# Side-chain chemistry of a minibinder against Nematocida cofilin

The site on Nematocida cofilin, an actin-binding protein, poses a mixed chemical problem. Exposed hydrophobic side chains lie among charged and polar ones on a helical surface beside a strand. A binder has to cover the greasy parts without leaving buried polar groups short of partners.

Target sequence: MIGLGENFDIILDQVEKVRTKELLYMVFRFQENNPKIYEIRESHENPNKNNKFIIKDEEELKRGFDIFQSNIKTHGCCYALFDFETNLEDGSSRSLLFLITLIPDEFNVKEKFLYSAHIQRVVENLKTSVKILQINKYEDLSYSRLKQVCLSLKKA

Starting binder, 66 residues: MRFMFLVFQADTDIVIHRQPFTFRDNDDVRDYLFDMLGDDYDARYRGGIFYIITKRGLRYEFRLLQ

All structures and outcomes here come from computational prediction, not measurement, and real binding may differ. Each round modifies the best design so far, called the incumbent. Replacements are always in the binder, and target residues are identified as such.

## 1. Arg18Lys

Arg18Lys leaves predicted binding about the same, so the starting design remains the incumbent. Both residues hydrogen-bond from strand 2 to target Gln134 through the backbone, an interaction that need not depend on the side chain.

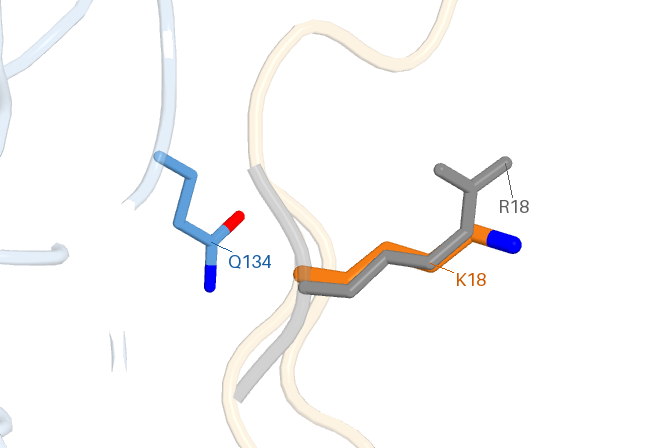
Arg18Lys beside target Gln134, with the old side chain gray, the new one orange and the target blue. Here and below, any dashes link polar atoms that lie close in one sampled model; the text follows the consensus of the predictions, so the two can differ.

## 2. Pro20Lys

Pro20Lys gives a better predicted binder and becomes the incumbent. The strand 2 proline only grazes target Asp105, Lys112 and Asn136, whereas lysine makes a backbone hydrogen bond to target Lys112. Binder Tyr32 also gains a bond to the backbone of target Lys110. Proline lacks an amide hydrogen and restricts the chain, so its removal may matter more than the added charge.

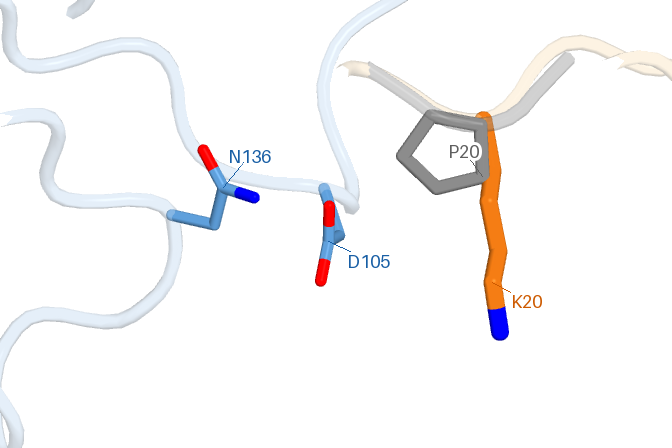
Pro20Lys with target Asp105 and Asn136.

## 3. Asp40Asn + Arg56Asp

With Asp40Asn + Arg56Asp, predicted binding is stronger, and both loop replacements are kept. Position 40 rests against target Met1 before and after. Binder Arg56 holds a positive charge near target Arg121, while aspartate forms a salt bridge and a backbone hydrogen bond with that residue and also touches target Met1. Binder Val7 now meets target Ser116. Turning repulsion into attraction is a plausible explanation, though neither replacement is tested alone.

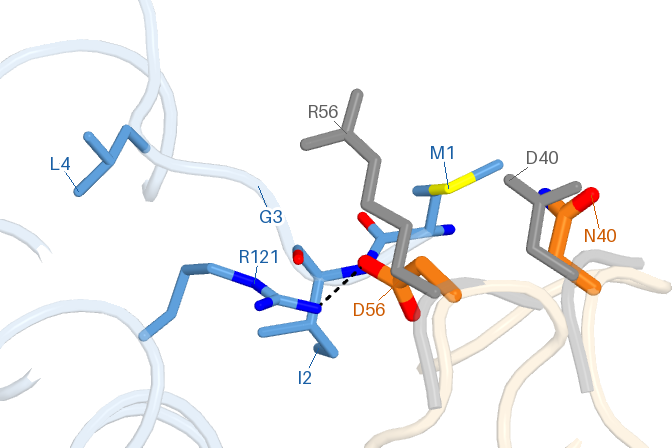
Asp40Asn + Arg56Asp with target Met1, Ile2 and Arg121.

## 4. Asn40Trp

Asn40Trp weakens predicted binding and is dropped. Asparagine lies against target Met1, but tryptophan finds no stable contact. The backbone bond from binder Asp56 to target Arg121 disappears, as does packing of binder Leu58 on target Ile2. The bulky ring may unsettle this edge of the interface.

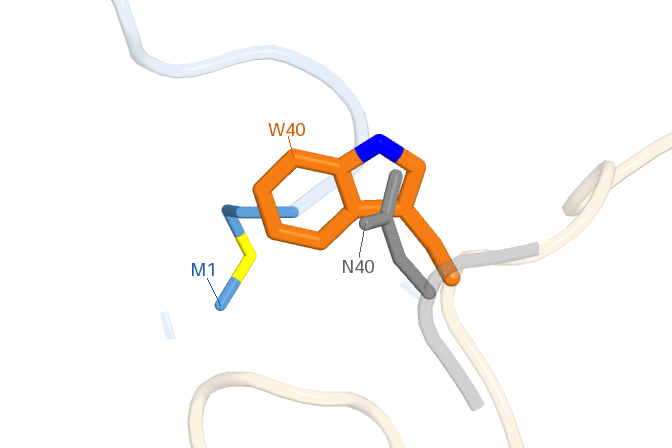
Asn40Trp with target Met1.

## 5. Gln19His

Gln19His is a far poorer predicted binder, and the incumbent stands. From strand 2, glutamine hydrogen-bonds to target Asp105 and the backbone of target Ile103, while lying against target Ile103 and Lys112. Of these, histidine keeps only the isoleucine packing, and it bonds to target Asn136 instead. Neighbouring binder Lys20 loses its backbone bond too. A rigid ring probably cannot reproduce the reach and geometry of glutamine's amide.

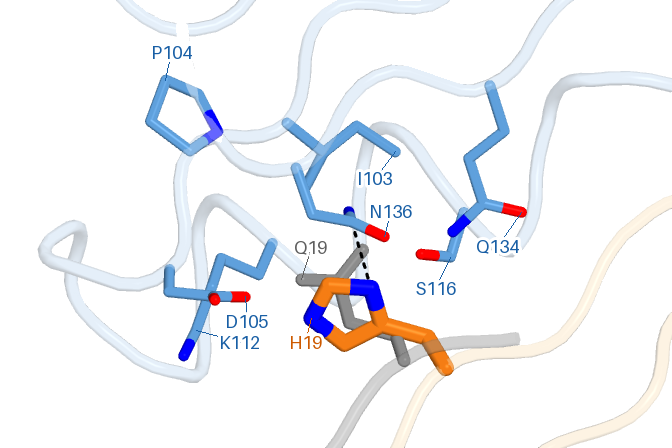
Gln19His among target Ile103, Asp105, Lys112 and Asn136.

## 6. Phe8Ile

Predicted binding is weaker with Phe8Ile, so phenylalanine stays. Either side chain on strand 1 only brushes target Gln120. Binder Val7 loses contact with target Ser116, but the contacts offer no clear explanation.

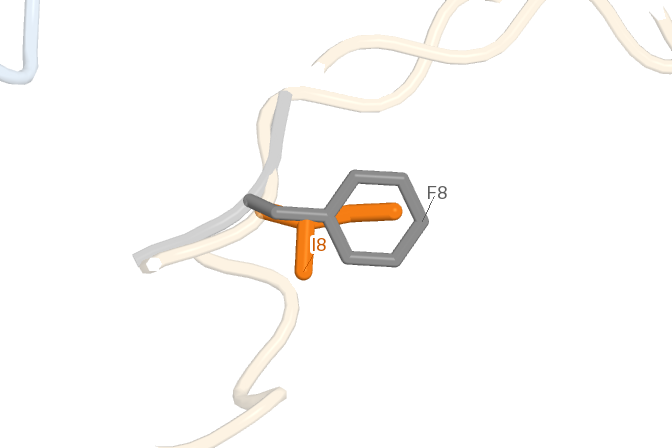
Phe8Ile, with no target residue near enough to draw.

## 7. Phe8Leu + Leu37Gly

Phe8Leu + Leu37Gly makes predicted binding far weaker, and neither is kept. The variant cannot be placed reliably on the target, so its contacts are unknown. In the incumbent, Phe8 is peripheral, while Leu37 in helix 1 sits against target Ile2 and Phe113. Glycine would remove that packing and could destabilize the helix, but the two replacements' effects cannot be separated.

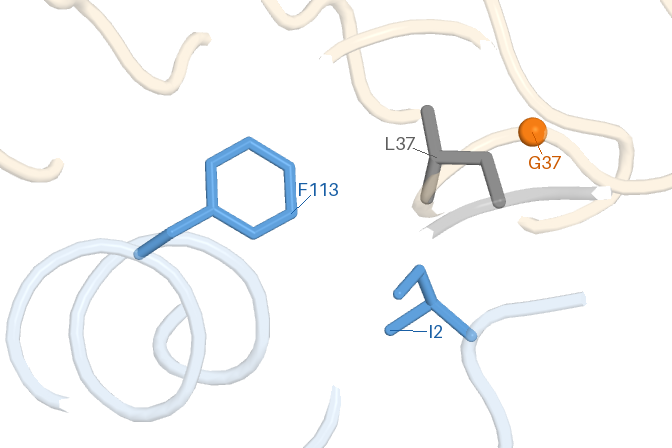
Leu37Gly with target Ile2 and Phe113, the variant overlaid on the incumbent's pose.

## 8. Arg18Leu

Arg18Leu makes no appreciable difference to predicted binding and is not carried forward. Leucine retains the backbone bond to target Gln134 and adds one to target Asn136. With arginine, lysine and leucine faring alike, this position appears to contribute through its main chain.

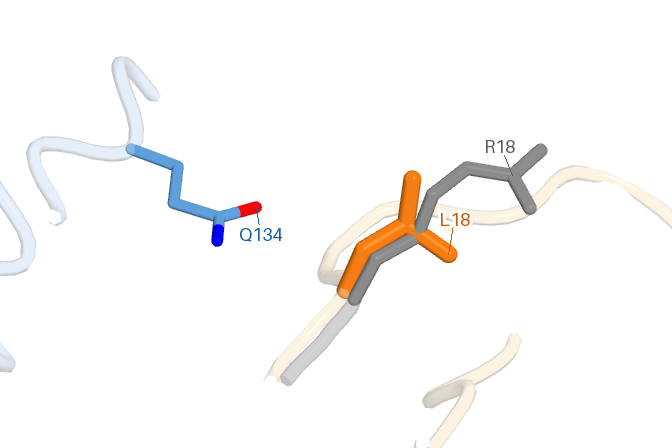
Arg18Leu with target Gln134.

## 9. Ala10Arg

Ala10Arg strengthens predicted binding and joins the incumbent. The loop alanine hardly reaches target Gln120. Arginine lies along target Gln120 and Glu124 and forms a salt bridge with the latter, so both length and charge probably help. Contacts also shift at the target's N-terminus: binder Met36 meets target Met1 in place of binder Asn40 and Asp56, while binder Asn40 and Thr54 take over from Leu37 against target Ile2.

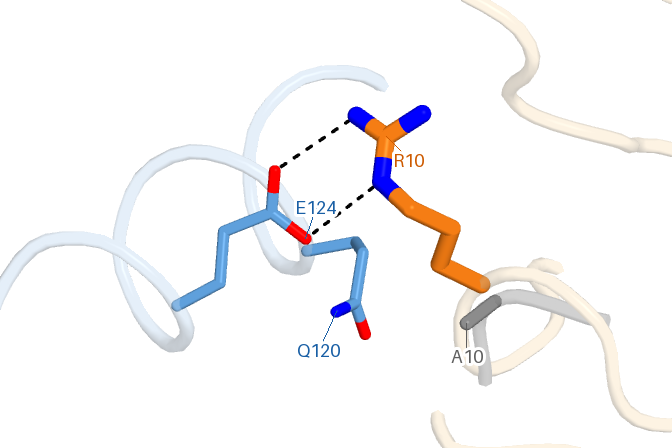
Ala10Arg with target Gln120 and Glu124.

## 10. His17Phe

His17Phe yields a much poorer predicted binder and is rejected. On strand 2, histidine fits among target Ile103, Ser116, Ile119 and Gln134, hydrogen-bonding to the serine and glutamine. Phenylalanine preserves the packing and adds target Thr101, but cannot make either bond. Binder Gln19 and Lys20 lose hydrogen bonding as well. This pocket seems to need polar atoms as well as bulk.

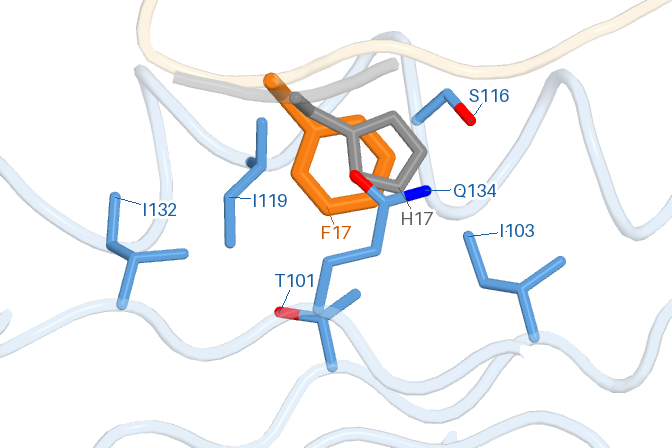
His17Phe among target Thr101, Ile103, Ser116, Ile119 and Gln134.

## 11. Arg10Ser + His17Thr

Predicted binding is far weaker for Arg10Ser + His17Thr, leaving the incumbent in place. Serine hydrogen-bonds to target Gln120 and Glu124 but gives up the salt bridge. Threonine still touches target Ile119 and Gln134, yet lacks histidine's hydrogen bonds. Binder Gln19 also switches from target Ile103 and Asp105 to target Gln134 and Asn136. Either replacement could contribute, although the result agrees with round 10 on the value of histidine.

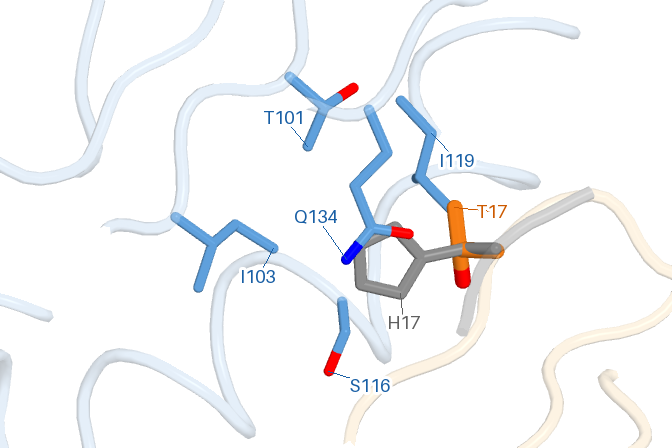
His17Thr among target Ile103, Ser116, Ile119 and Gln134.

## 12. Phe5Tyr

Phe5Tyr is a poorer predicted binder and is set aside. Both rings reach from strand 1 to target Phe113 and Ser116, and tyrosine adds a hydrogen bond to that serine. However, binder Gln19 loses its packing on target Ile103 and Lys112, and binder Lys20 loses its backbone bond. Accommodating the hydroxyl may cost more along strand 2 than the new bond returns.

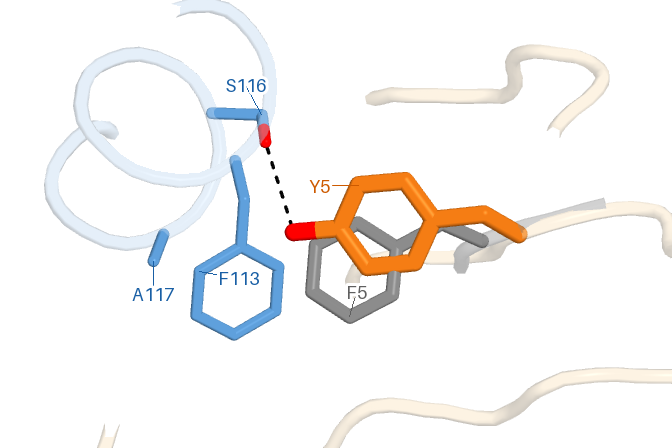
Phe5Tyr with target Phe113, Ser116 and Ala117.

## 13. Gln9Ile

With Gln9Ile, predicted binding weakens, so glutamine is retained. This loop position has only marginal contact with target Gln120 in either form. Binder Asp35 gains a salt bridge to target Lys110, but binder Arg10 comes off target Gln120, and binder Gln19 trades its bond to target Ile103 for other partners. The penalty is probably indirect, perhaps through loop shape.

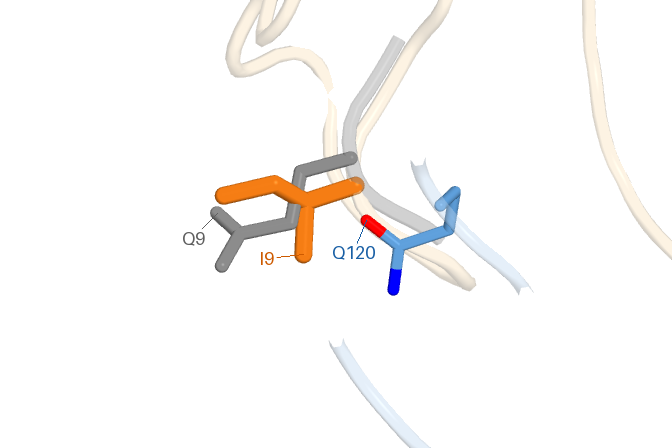
Gln9Ile with target Gln120.

## 14. Tyr32Leu

Tyr32Leu produces a better predicted binder, the new incumbent. Tyrosine in helix 1 contacts target Val109 and Phe113 and hydrogen-bonds to the backbone of target Val109 and Lys110. Leucine forgoes those bonds and nestles against all three residues. Binder Asp35 gains a salt bridge with target Lys110, and binder Met36 reaches target Leu114. The smaller side chain may let the helix settle more snugly onto this hydrophobic patch.

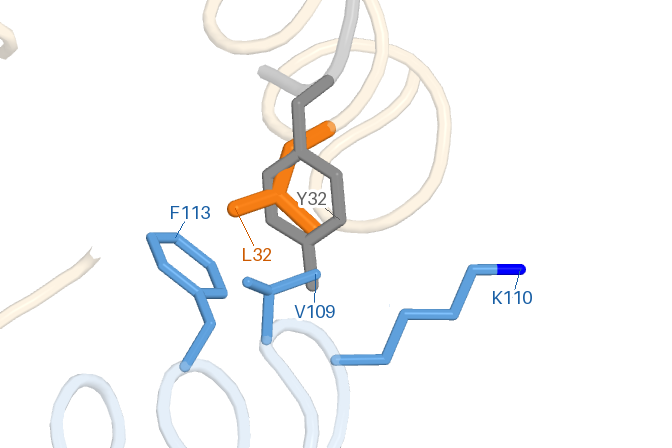
Tyr32Leu with target Val109, Lys110 and Phe113.

## 15. Tyr60Val

Tyr60Val leads to weaker predicted binding and is discarded. Tyrosine extends from strand 5 to cover target Ala117 and hydrogen-bond to its backbone. Valine, apparently too short, makes no lasting contact. Binder Leu58 picks up target Ala117 but leaves target Arg121, and binder Asn40 and Thr54 lose target Ile2.

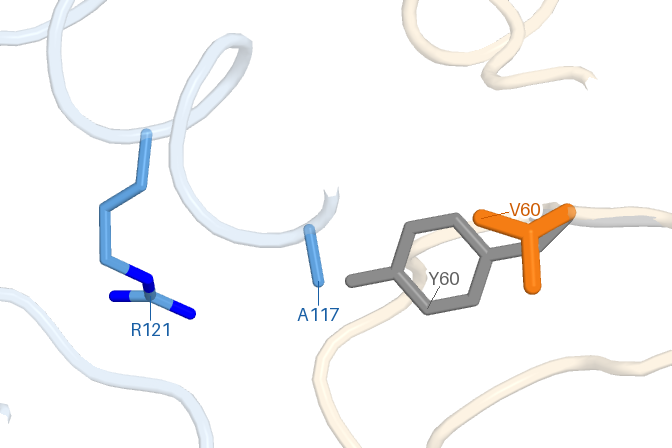
Tyr60Val with target Ala117 and Arg121.

## 16. Asp35Ile

Predicted binding is essentially unchanged by Asp35Ile, and the incumbent keeps aspartate. The salt bridge from helix 1 to target Lys110 gives way to packing against the same residue. Lysine offers both a charged tip and a hydrocarbon stem, so the two interactions may be of similar value here.

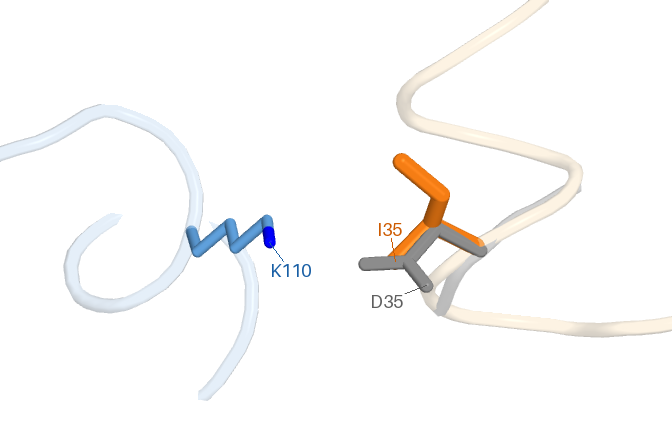
Asp35Ile with target Lys110.

## 17. Phe8Gln

Phe8Gln is neither a better nor a poorer predicted binder, and it is not adopted. Glutamine, like phenylalanine, only skims target Gln120. Binder Val7 loses target Ser116 just as in round 6, so that loss alone is unlikely to explain the isoleucine result.

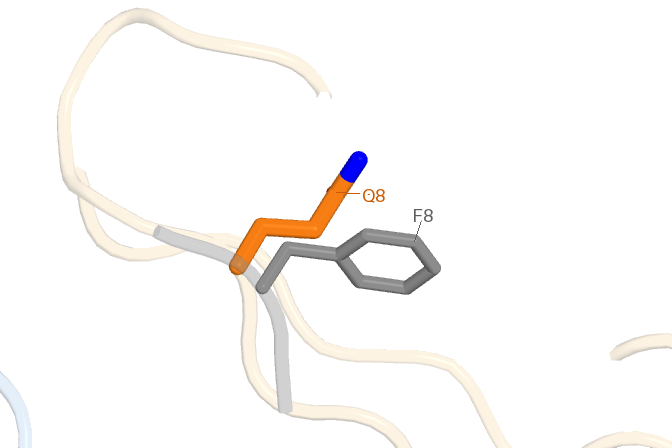
Phe8Gln, with no target residue within drawing range.

## The resulting design

The best design overall is the incumbent from round 14, carrying Ala10Arg + Pro20Lys + Tyr32Leu + Asp40Asn + Arg56Asp. It is a far better predicted binder than the start, and its interface is modelled with confidence.

Final sequence: MRFMFLVFQRDTDIVIHRQKFTFRDNDDVRDLLFDMLGDNYDARYRGGIFYIITKDGLRYEFRLLQ

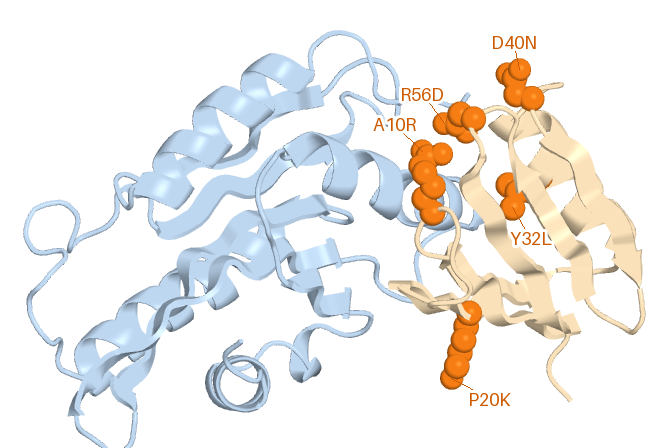
The whole final complex, with the target pale blue, the binder pale orange and side chains that differ from the start as orange spheres.

## What this target wants

The predictions favor hydrophobic cover for target Phe113 and its neighbours, supplied by binder Phe5, Phe21, Leu32, Leu33, Met36, Leu37 and Phe62. Phenylalanine at 5 and leucine at 32 both outperform tyrosine, despite its hydrogen bonds. At binder position 60, by contrast, tyrosine's reach to target Ala117 is preferred over a short valine.

Along strand 2, they favor precise polar contacts: binder His17 with target Ser116 and Gln134, and binder Gln19 with target Ile103 and Asp105. Binder positions 18 and 20 make backbone bonds, with 18 tolerating varied side chains and 20 preferring lysine to proline.

At the rim, the favored designs match charges, placing binder Arg10 by target Glu124 and binder Asp56 by target Arg121. Target Lys110 accepts either aspartate or isoleucine at binder position 35.

The predictions most strongly disfavor variants that disrupt the hydrogen bonds of binder His17 or Gln19. They also argue against tryptophan at binder position 40 and isoleucine at 8 or 9. Glycine at 37 and a positive charge at 56 look worth avoiding too, though that evidence comes only from paired replacements.